# Swapping residues in a nanobody against a MurR/RpiR family regulator

The target is a MurR/RpiR family transcriptional regulator from an unclassified Rhizobium, or possibly one domain of it.

Target sequence: MVRAQSRLCAPKDLEAFRQMIATRLLVFPDRSERVARLALDRPEAIAFGTLQSVARECAVANTTVFRAAQAAGFDGFADFRMMFIRHVRSRHKEK

Starting nanobody, numbered sequentially rather than by an antibody scheme: QVQLVESGGGLVQAGGSLRLSCAASGFTISVWRMEWYRQAPGKEREGLAAISDDGHGTRYADSVKGRFTISRDNAKNTVYLQMNSLKPEDTAVYYCNVLRPGDDDDYETYWGQGTQVTVSA

Modelled complex:
């Protein structure tokens, strides 16, 4: 598998993530869509969450959360979560 | 069953152009994002261009923006990469790729065999 840093469609930040979904460059299957929707609606839930807490909130299996991170172009949940941690930090800094 | 076949590579002088084709069989590309990658000897495979299922979304690596154009012809089940202003640094094997949902929210990735592009000074 190609590493996330080599994949063109691994978004650099939340804005890119939103745009790639809006332009259909990222598309999520039914259950994986729940993870993507949570990430867009409440990025703090990803940034401060765990694989397990995100799965519970979305009512999906842990593997669905992991696979959603891969579908977004990341190696796994930890790399996916880092994008949201950076987002939360940048908004705090702007205040 | 799923197969991607790249073609259109070859030897070209710097400043020249090539158009690569990726013909798909065993599935219909019209519902999938398609991508082009390349790999030079001794380097990691790098993503170059992506196109959404309907063709309206595109994205390019900085190294090829303004020089390469991805497009699709769903009637021919084919994706293209138009490469202009080629440089020796573009010498590589070029691959197309599809990433599609599998069963149970899994994702499957398929690669073609690649087509060689060689750009001489």
């Amino acid at each position: 598998m190609v590493r996330a840093q080599s994949r063109l469609c691994a978004p650099k930040d939340l804005e890119a993530f939103r745009q790639m979904i809006a332009t259909r460059l990222l598309v999520f299957p039914d259950r994986s869509e729940r993870v993507a929707r949570l990430a867009l609606d409440r990025p703090e839930a990803i940034a401060f969450g765990t694989l397990q807490s995100v799965a519970r909130e979305c009512a999906v299996a842990n593997t669905t959360v992991f696979r959603a991170a891969q579908a977004a172009g990341f190696d796994g949940f930890a790399d996916f979560r880092m994008m949201f941690i950076r987002h939360v930090r940048s908004r705090h800094k702007e205040k | 069953q799923v197969q991607l076949v790249e073609s259109g590579g070859g030897l070209v002088q710097a400043g020249g152009s090539l158009r690569l084709s990726c013909a798909a069989s065993g599935f219909t590309i019209s519902v999938w994002r398609m991508e082009w990658y390349r790999q030079a000897p001794g380097k990691e495979r790098e993503g170059l261009a992506a196109i959404s299922d309907d063709g309206h979304g595109t994205r390019y690596a900085d190294s090829v923006k303004g020089r390469f154009t991805i497009s699709r012809d769903n009637a021919k089940n084919t994706v293209y990469l138009q490469m202009n202003s080629l440089k020796p640094e573009d010498t590589a094997v070029y691959y197309c790729n599809v990433l599609r949902p599998g069963d149970d929210d899994d994702y499957e990735t398929y690669w073609g065999q690649g087509t060689q592009v060689t750009v001489s000074a």

Every structure and binding effect described here is a computed prediction, and nothing has been measured.

## Round 1: A50Y

The binder's A50, in CDR2, lightly touches target L8, C9 and L25. What does a tyrosine do here?

Predicted binding is much weaker, and the starting design remains the parent, the best design so far. The model finds no reliable placement for the variant, probably because a gap that fits a methyl group cannot hold a ring.

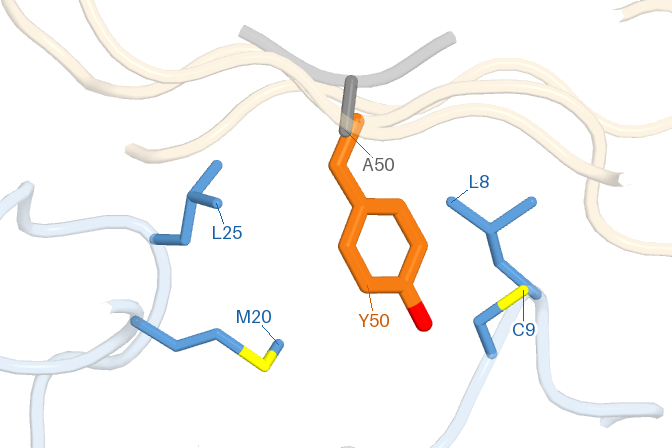
A50Y beside target L8, C9, M20 and L25, with the old side chain gray, the new one orange and target residues blue. Dashes in these pictures mark polar contacts in a single prediction; the discussion ignores those that don't recur across predictions.

## Round 2: L48W and N97P

Framework L48 grazes target L8, and N97 in CDR3 grazes target R7. How do tryptophan and proline fare?

The pair comes out behind in the prediction and is dropped. With no dependable pose, the cause is open: tryptophan adds bulk, while proline restricts the backbone.

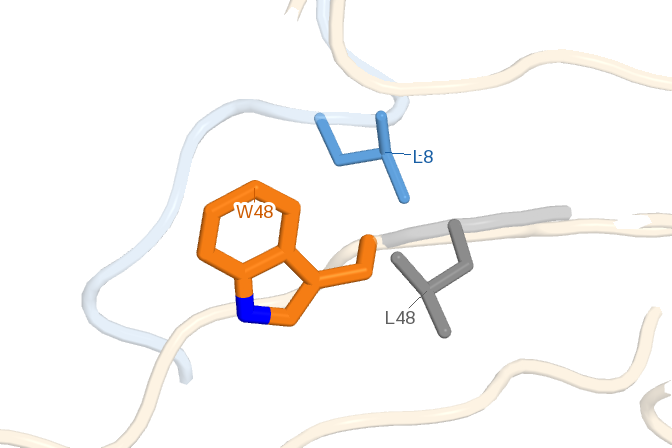
L48W beside target L8.

## Round 3: D53W and D105S

D53 in CDR2 forms a salt bridge with target R24, while D105 in CDR3 lies against target R31 and forms another. What follows when both acids go?

The variant is less likely to bind, by the model, so the parent stays. Its position on the target is uncertain. Losing the charge pairs may matter, but the two swaps cannot be judged separately.

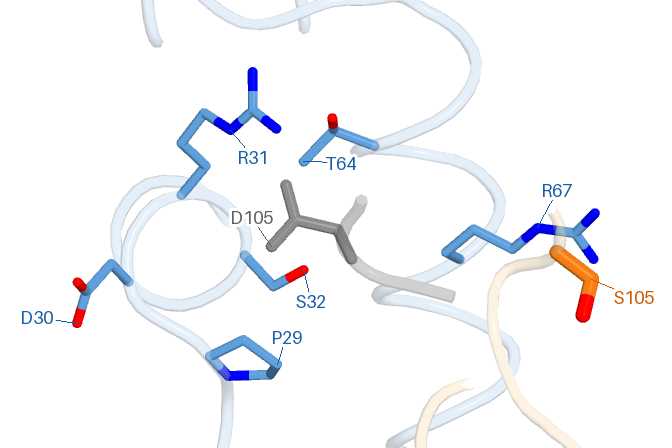
D105S laid onto the parent's pose, near target R31, S32, T64 and R67.

## Round 4: A50Y and I51Y

A50 sits lightly against target L8, C9 and L25, and its CDR2 neighbor I51 just reaches L25. What about tyrosines at both?

This design falls far behind in the prediction and is discarded. Again no trustworthy pose emerges. A50Y does similar damage alone, so little can be learned about I51Y.

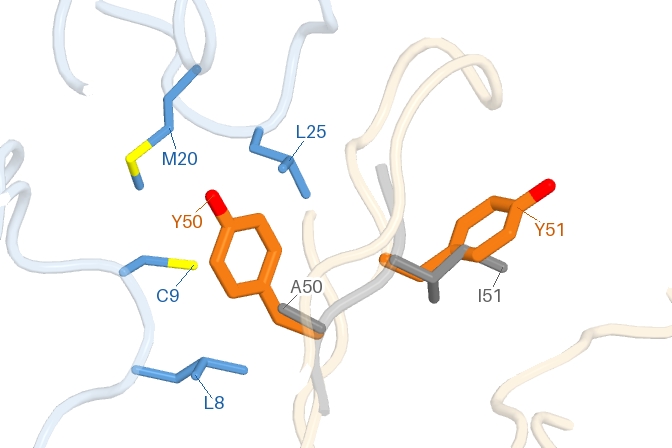
A50Y and I51Y laid onto the parent's pose, near target L8, C9, M20 and L25.

## Round 5: D54T and D104M

D54 in CDR2 brushes target R24, and D104 in CDR3 brushes target R31. How do uncharged replacements compare?

Predicted binding is weaker, and neither swap is kept. The model cannot settle on a pose. Even loosely placed acids may help attract these arginines, though such faint contacts do not establish that.

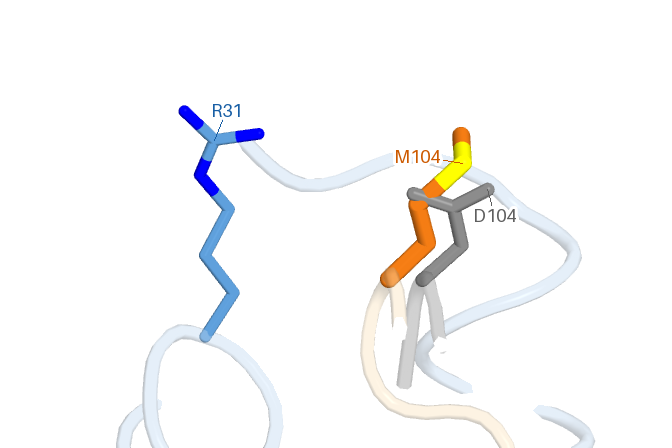
D104M beside target R31.

## Round 6: L48R and D106T

L48 makes marginal contact with target L8, and D106 in CDR3 forms a salt bridge with target R67. What do arginine and threonine bring?

The pair comes out ahead in the prediction and becomes the parent. R48 still only grazes target L8, and T106 gives up the bridge, merely brushing R67. However, binder D104 gains a salt bridge with target R31, and D105 gains hydrogen bonds to the backbone of target R31 and S32. CDR3 may be settling more favorably, but neither swap can claim the credit alone.

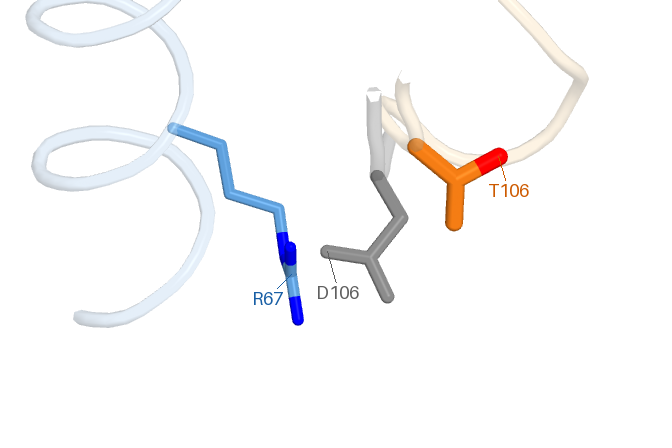
D106T beside target R67.

## Round 7: I51L

I51 has only a glancing contact with target L25. Does its isomer leucine make a difference?

Predicted binding is essentially unchanged, and the parent keeps I51. Leucine touches target L25 just as lightly, and a new contact between binder P101 and target V27 brings no evident gain. The two similar side chains seem interchangeable here.

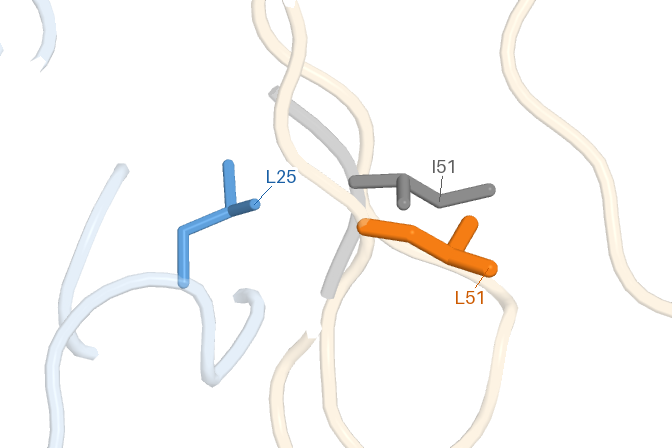
I51L beside target L25.

## Round 8: D53W

D53 pairs its negative charge with R24 in a target loop. What does tryptophan do as the only swap?

The model finds the variant far less likely to bind, and D53 stays. No reliable pose remains. This isolates the swap and suggests that target R24 needs its charge partner, although tryptophan's bulk could also contribute.

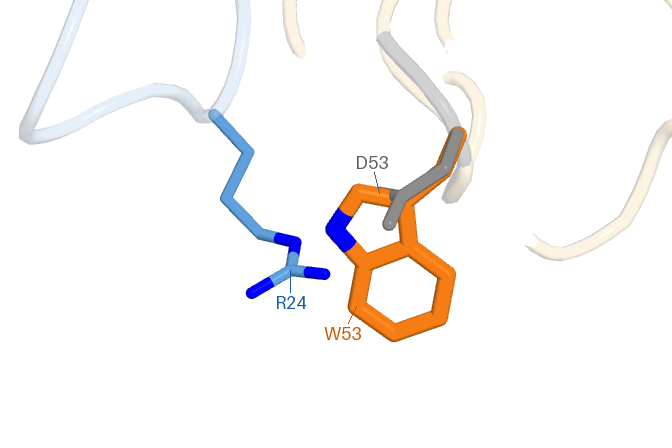
D53W laid onto the parent's pose, beside target R24.

## Round 9: S52R and Y107D

S52 in CDR2 nestles against target R24 and L25, and Y107 in CDR3 rests on target P29 and A71. How do charged residues fare at these sites?

They come out behind in the prediction and are not carried forward. The binder docks differently, with R52 making no lasting contact and D107 against target F66. Arginine may be too long or be repelled by target R24, while aspartate lacks tyrosine's broad packing surface.

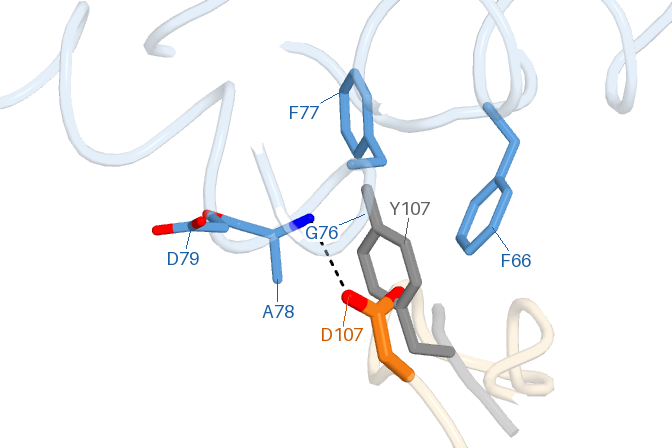
Y107D with the parent laid onto the variant's pose, near target F66 and G76 to D79.

## Round 10: R48Q and S52D

R48 skims target L8, and S52 lies against target R24 and L25. What happens with glutamine and aspartate?

Predicted binding is far weaker, leaving the parent in place. The model offers no convincing pose. An acid near target R24 might seem attractive, but a charge pressed against L25 could be costly to strip of water. R48Q may also share the blame.

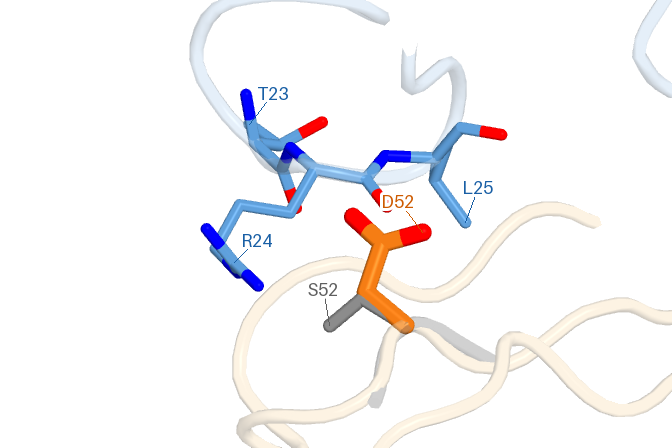
S52D laid onto the parent's pose, near target T23, R24 and L25.

## Round 11: G47I and D103R

Framework G47 makes a backbone-to-backbone hydrogen bond with target S6, whereas D103 in CDR3 has no consistent target contact. What do these swaps change?

The variant is less likely to bind, by the model, and is set aside. I47 leans on target L8 but loses the S6 bond, and R103 makes no lasting contact either. Binder S52 shifts from target R24 toward T23, and despite some added packing, the D104 bridge to target R31 and a D105 hydrogen bond to target T64 disappear. A side chain at 47 may obstruct the close backbone approach that glycine allows.

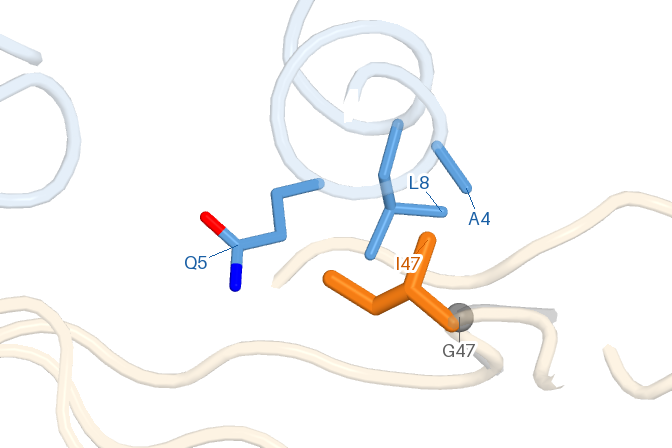
G47I with the parent laid onto the variant's pose, near target A4, Q5 and L8.

## Round 12: A50Y and D105N

A50 lightly contacts target L8, C9 and L25. D105 lies against target R31, S32 and T64 and hydrogen-bonds to each, but sits near the like-charged target D30. How does tyrosine at 50 combine with a neutral amide at 105?

The combination lands far behind in the prediction and is dropped. There is no credible pose. As A50Y alone can account for that, any effect of asparagine is hidden.

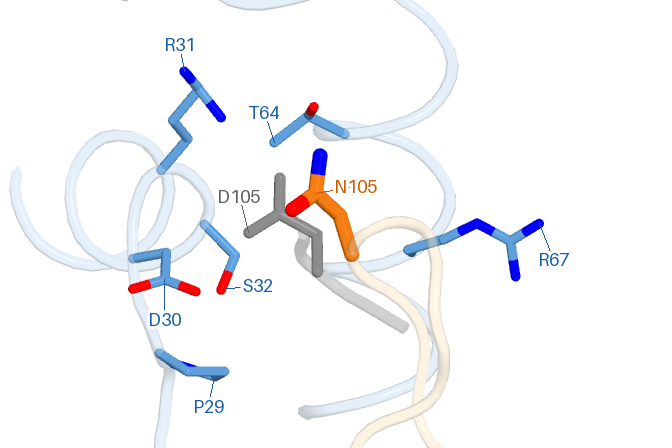
D105N laid onto the parent's pose, near target D30, R31, S32 and T64.

## Round 13: D105Y

D105 still has its hydrogen bonds to target R31, S32 and T64, with the acidic target D30 close by. What does tyrosine do in its place?

Predicted binding is much stronger, and this variant becomes the parent. Y105 itself only brushes target R67. Binder Y107 leaves target P29 to lie against Q70, hydrogen-bonding to it through its own backbone. Binder R59 gains packing with target L25, while D104 loses its bridge to target R31.

The gain therefore seems indirect. Removing the repulsion from target D30 and letting CDR3 move toward the Q70 helix may outweigh the lost bonds. The earlier serine and asparagine each came with a damaging swap, so whether the ring itself matters is unresolved.

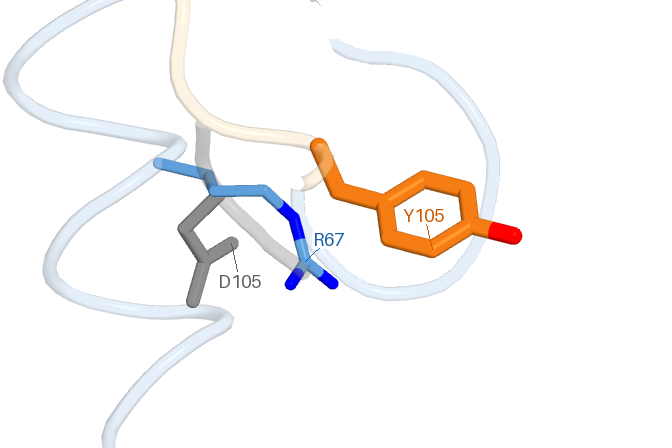
D105Y with the parent laid onto the variant's pose, beside target R67.

## Round 14: E46L and S52L

Framework E46 just reaches target S6, and S52 fits against target R24 and L25. How do leucines serve here?

The design is much less likely to bind, by the model, and the parent stands. The binder takes a different pose, in which neither leucine holds a contact. Crowding at 52 is plausible, though E46L is not tested separately.

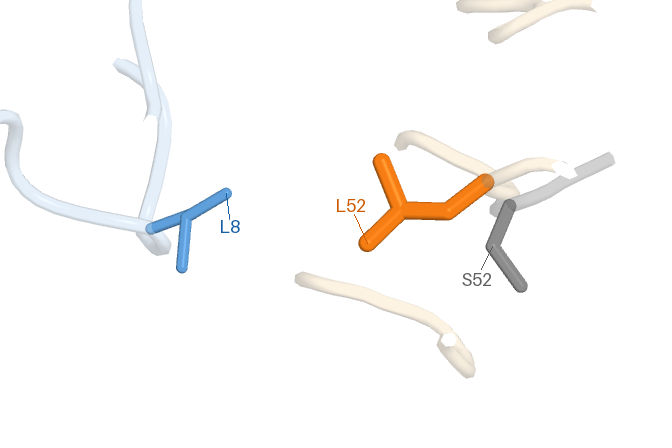
S52L with the parent laid onto the variant's pose, near target L8.

## Round 15: L99N and T106L

In CDR3, L99 grazes target Q70, and T106 grazes target F66 and Q70. What comes of asparagine at 99 and leucine at 106?

This pair comes out ahead in the prediction, and both swaps enter the parent. N99 remains at the fringe of target Q70, while L106 now packs against F66 on the target helix. A hydrophobic side chain meeting an aromatic ring is a likely source of the gain, though the swaps are not separated.

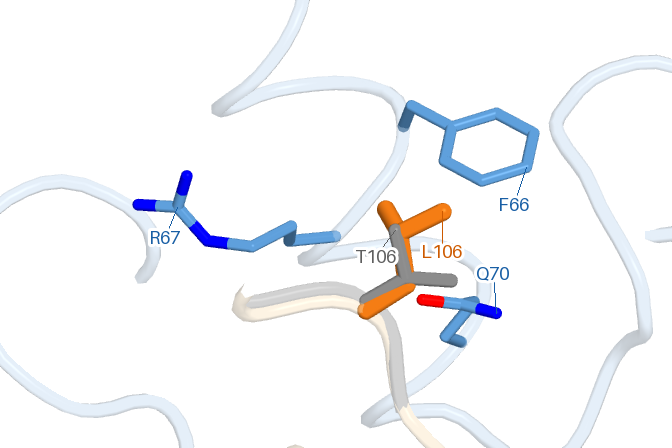
T106L beside target F66, R67 and Q70.

## Round 16: D53Y and Y107R

D53 bridges to target R24. Y107 rests on target Q70 and A71, with its backbone hydrogen-bonded to Q70. What do tyrosine at 53 and arginine at 107 do?

Predicted binding is far weaker, and the parent is retained. Y53 lies against target R24 and V27 but cannot form a salt bridge. R107 hydrogen-bonds to the target backbone at Q70 yet brings its positive charge near target R7, and binder L106 loses target F66. Lost attraction and added repulsion probably both count.

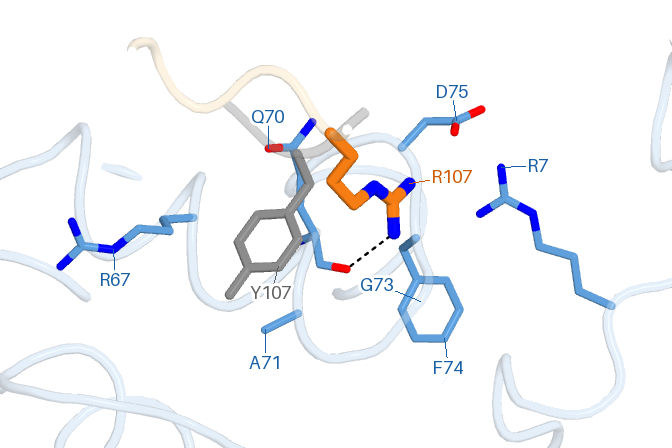
Y107R near target R7, R67, Q70 and A71.

## Round 17: I51G and Y107L

I51 brushes target L25, and Y107 covers target Q70 and A71. How do smaller residues compare?

The variant trails the parent widely in the prediction and is not kept. G51 still brushes target L25, but L107 leaves Q70 and A71 and only skims target R7. Binder P101 gains target P29, while L106 loses target F66 and D54 loses the salt bridge it has with target R24 in the parent. Glycine may loosen CDR2, and leucine may fail to hold CDR3 against the helix.

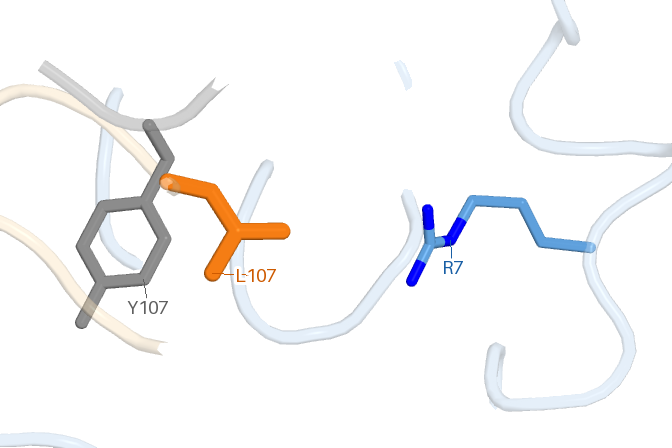
Y107L with the parent laid onto the variant's pose, beside target R7.

## Round 18: D54S and Y107Q

D54 forms a salt bridge with target R24, and Y107 contacts target Q70 and A71. What is the effect of two neutral polar replacements?

By the model, binding is less likely, so the parent is unchanged. S54 has no lasting contact. Q107 preserves the backbone hydrogen bond and packing with target Q70 but not the A71 contact. Keeping hold of Q70 may explain why the setback is smaller than in the previous two rounds, although the accompanying swaps differ.

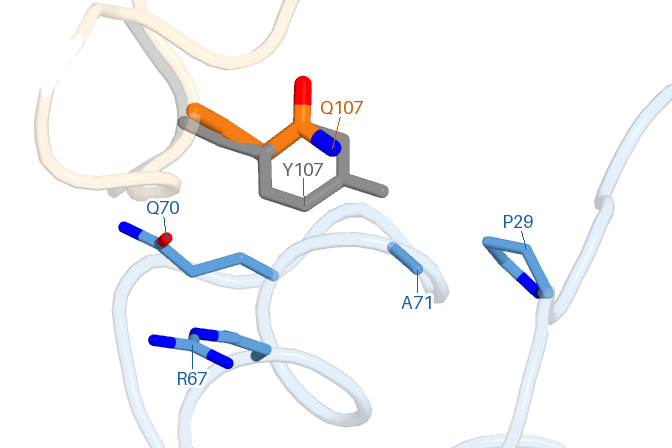
Y107Q near target P29, R67, Q70 and A71.

## Round 19: E46S and S52I

E46 lies at the edge of target S6, and S52 sits against target R24 and L25. How do serine at 46 and isoleucine at 52 fare?

They come out far behind in the prediction and are discarded. S46 still grazes target S6, but the binder docks differently, with I52 against target A71. Every larger residue tried at 52 accompanies a changed or uncertain pose, suggesting a tight space, though each comes with another swap.

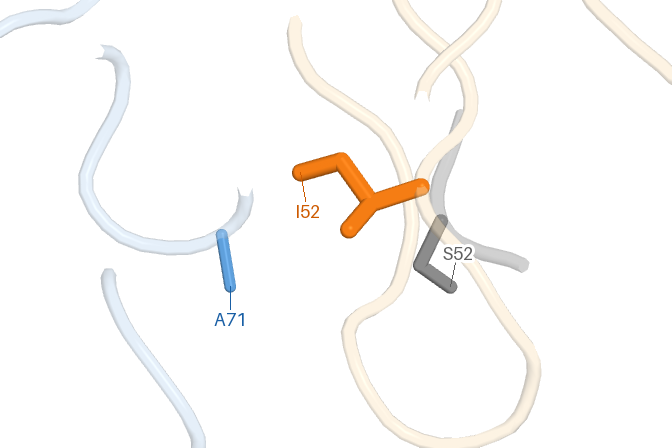
S52I with the parent laid onto the variant's pose, beside target A71.

## The resulting design

The best design is the parent from round 15, carrying L48R, L99N, D105Y and D106L relative to the start. Its predicted binding is much stronger than the starting design's, and the model is confident in its interface.

Sequence: QVQLVESGGGLVQAGGSLRLSCAASGFTISVWRMEWYRQAPGKEREGRAAISDDGHGTRYADSVKGRFTISRDNAKNTVYLQMNSLKPEDTAVYYCNVNRPGDDYLYETYWGQGTQVTVSA

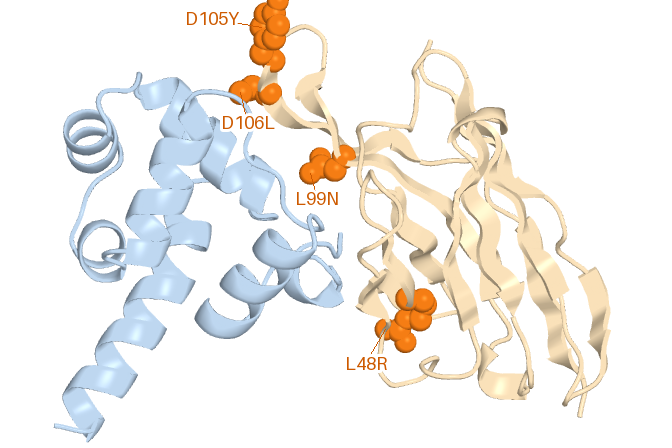
The whole final complex, with the target pale blue, the binder pale orange and side chains that differ from the start as orange spheres.

## What this target wants from a binder

Around target R24 and L25, the predictions favor acids at binder positions 53 and 54 to pair with the arginine, with the clearest evidence for D53. They also favor small residues at 50 and 52. Binder R33 and R59, never varied, lay their long side chains against target L8, C9, M20 and L25 and hydrogen-bond to the target backbone. At target S6, binder E44 supplies a hydrogen bond, and G47 appears to let the two backbones meet.

Along the target helix bearing F66, Q70 and A71, the predictions favor packing, with hydrophobic L106 against F66 and aromatic Y107 across Q70 and A71. Tyrosine is preferred to aspartate at 105, apparently for how CDR3 then sits, even at the cost of polar contacts around target R31.

The predictions disfavor a ring at 50 and tryptophan in place of D53. On the less certain evidence of paired swaps, they also disfavor larger residues at 47 or 52, neutral residues at 54, and replacing Y107, particularly with a positive charge near target R7.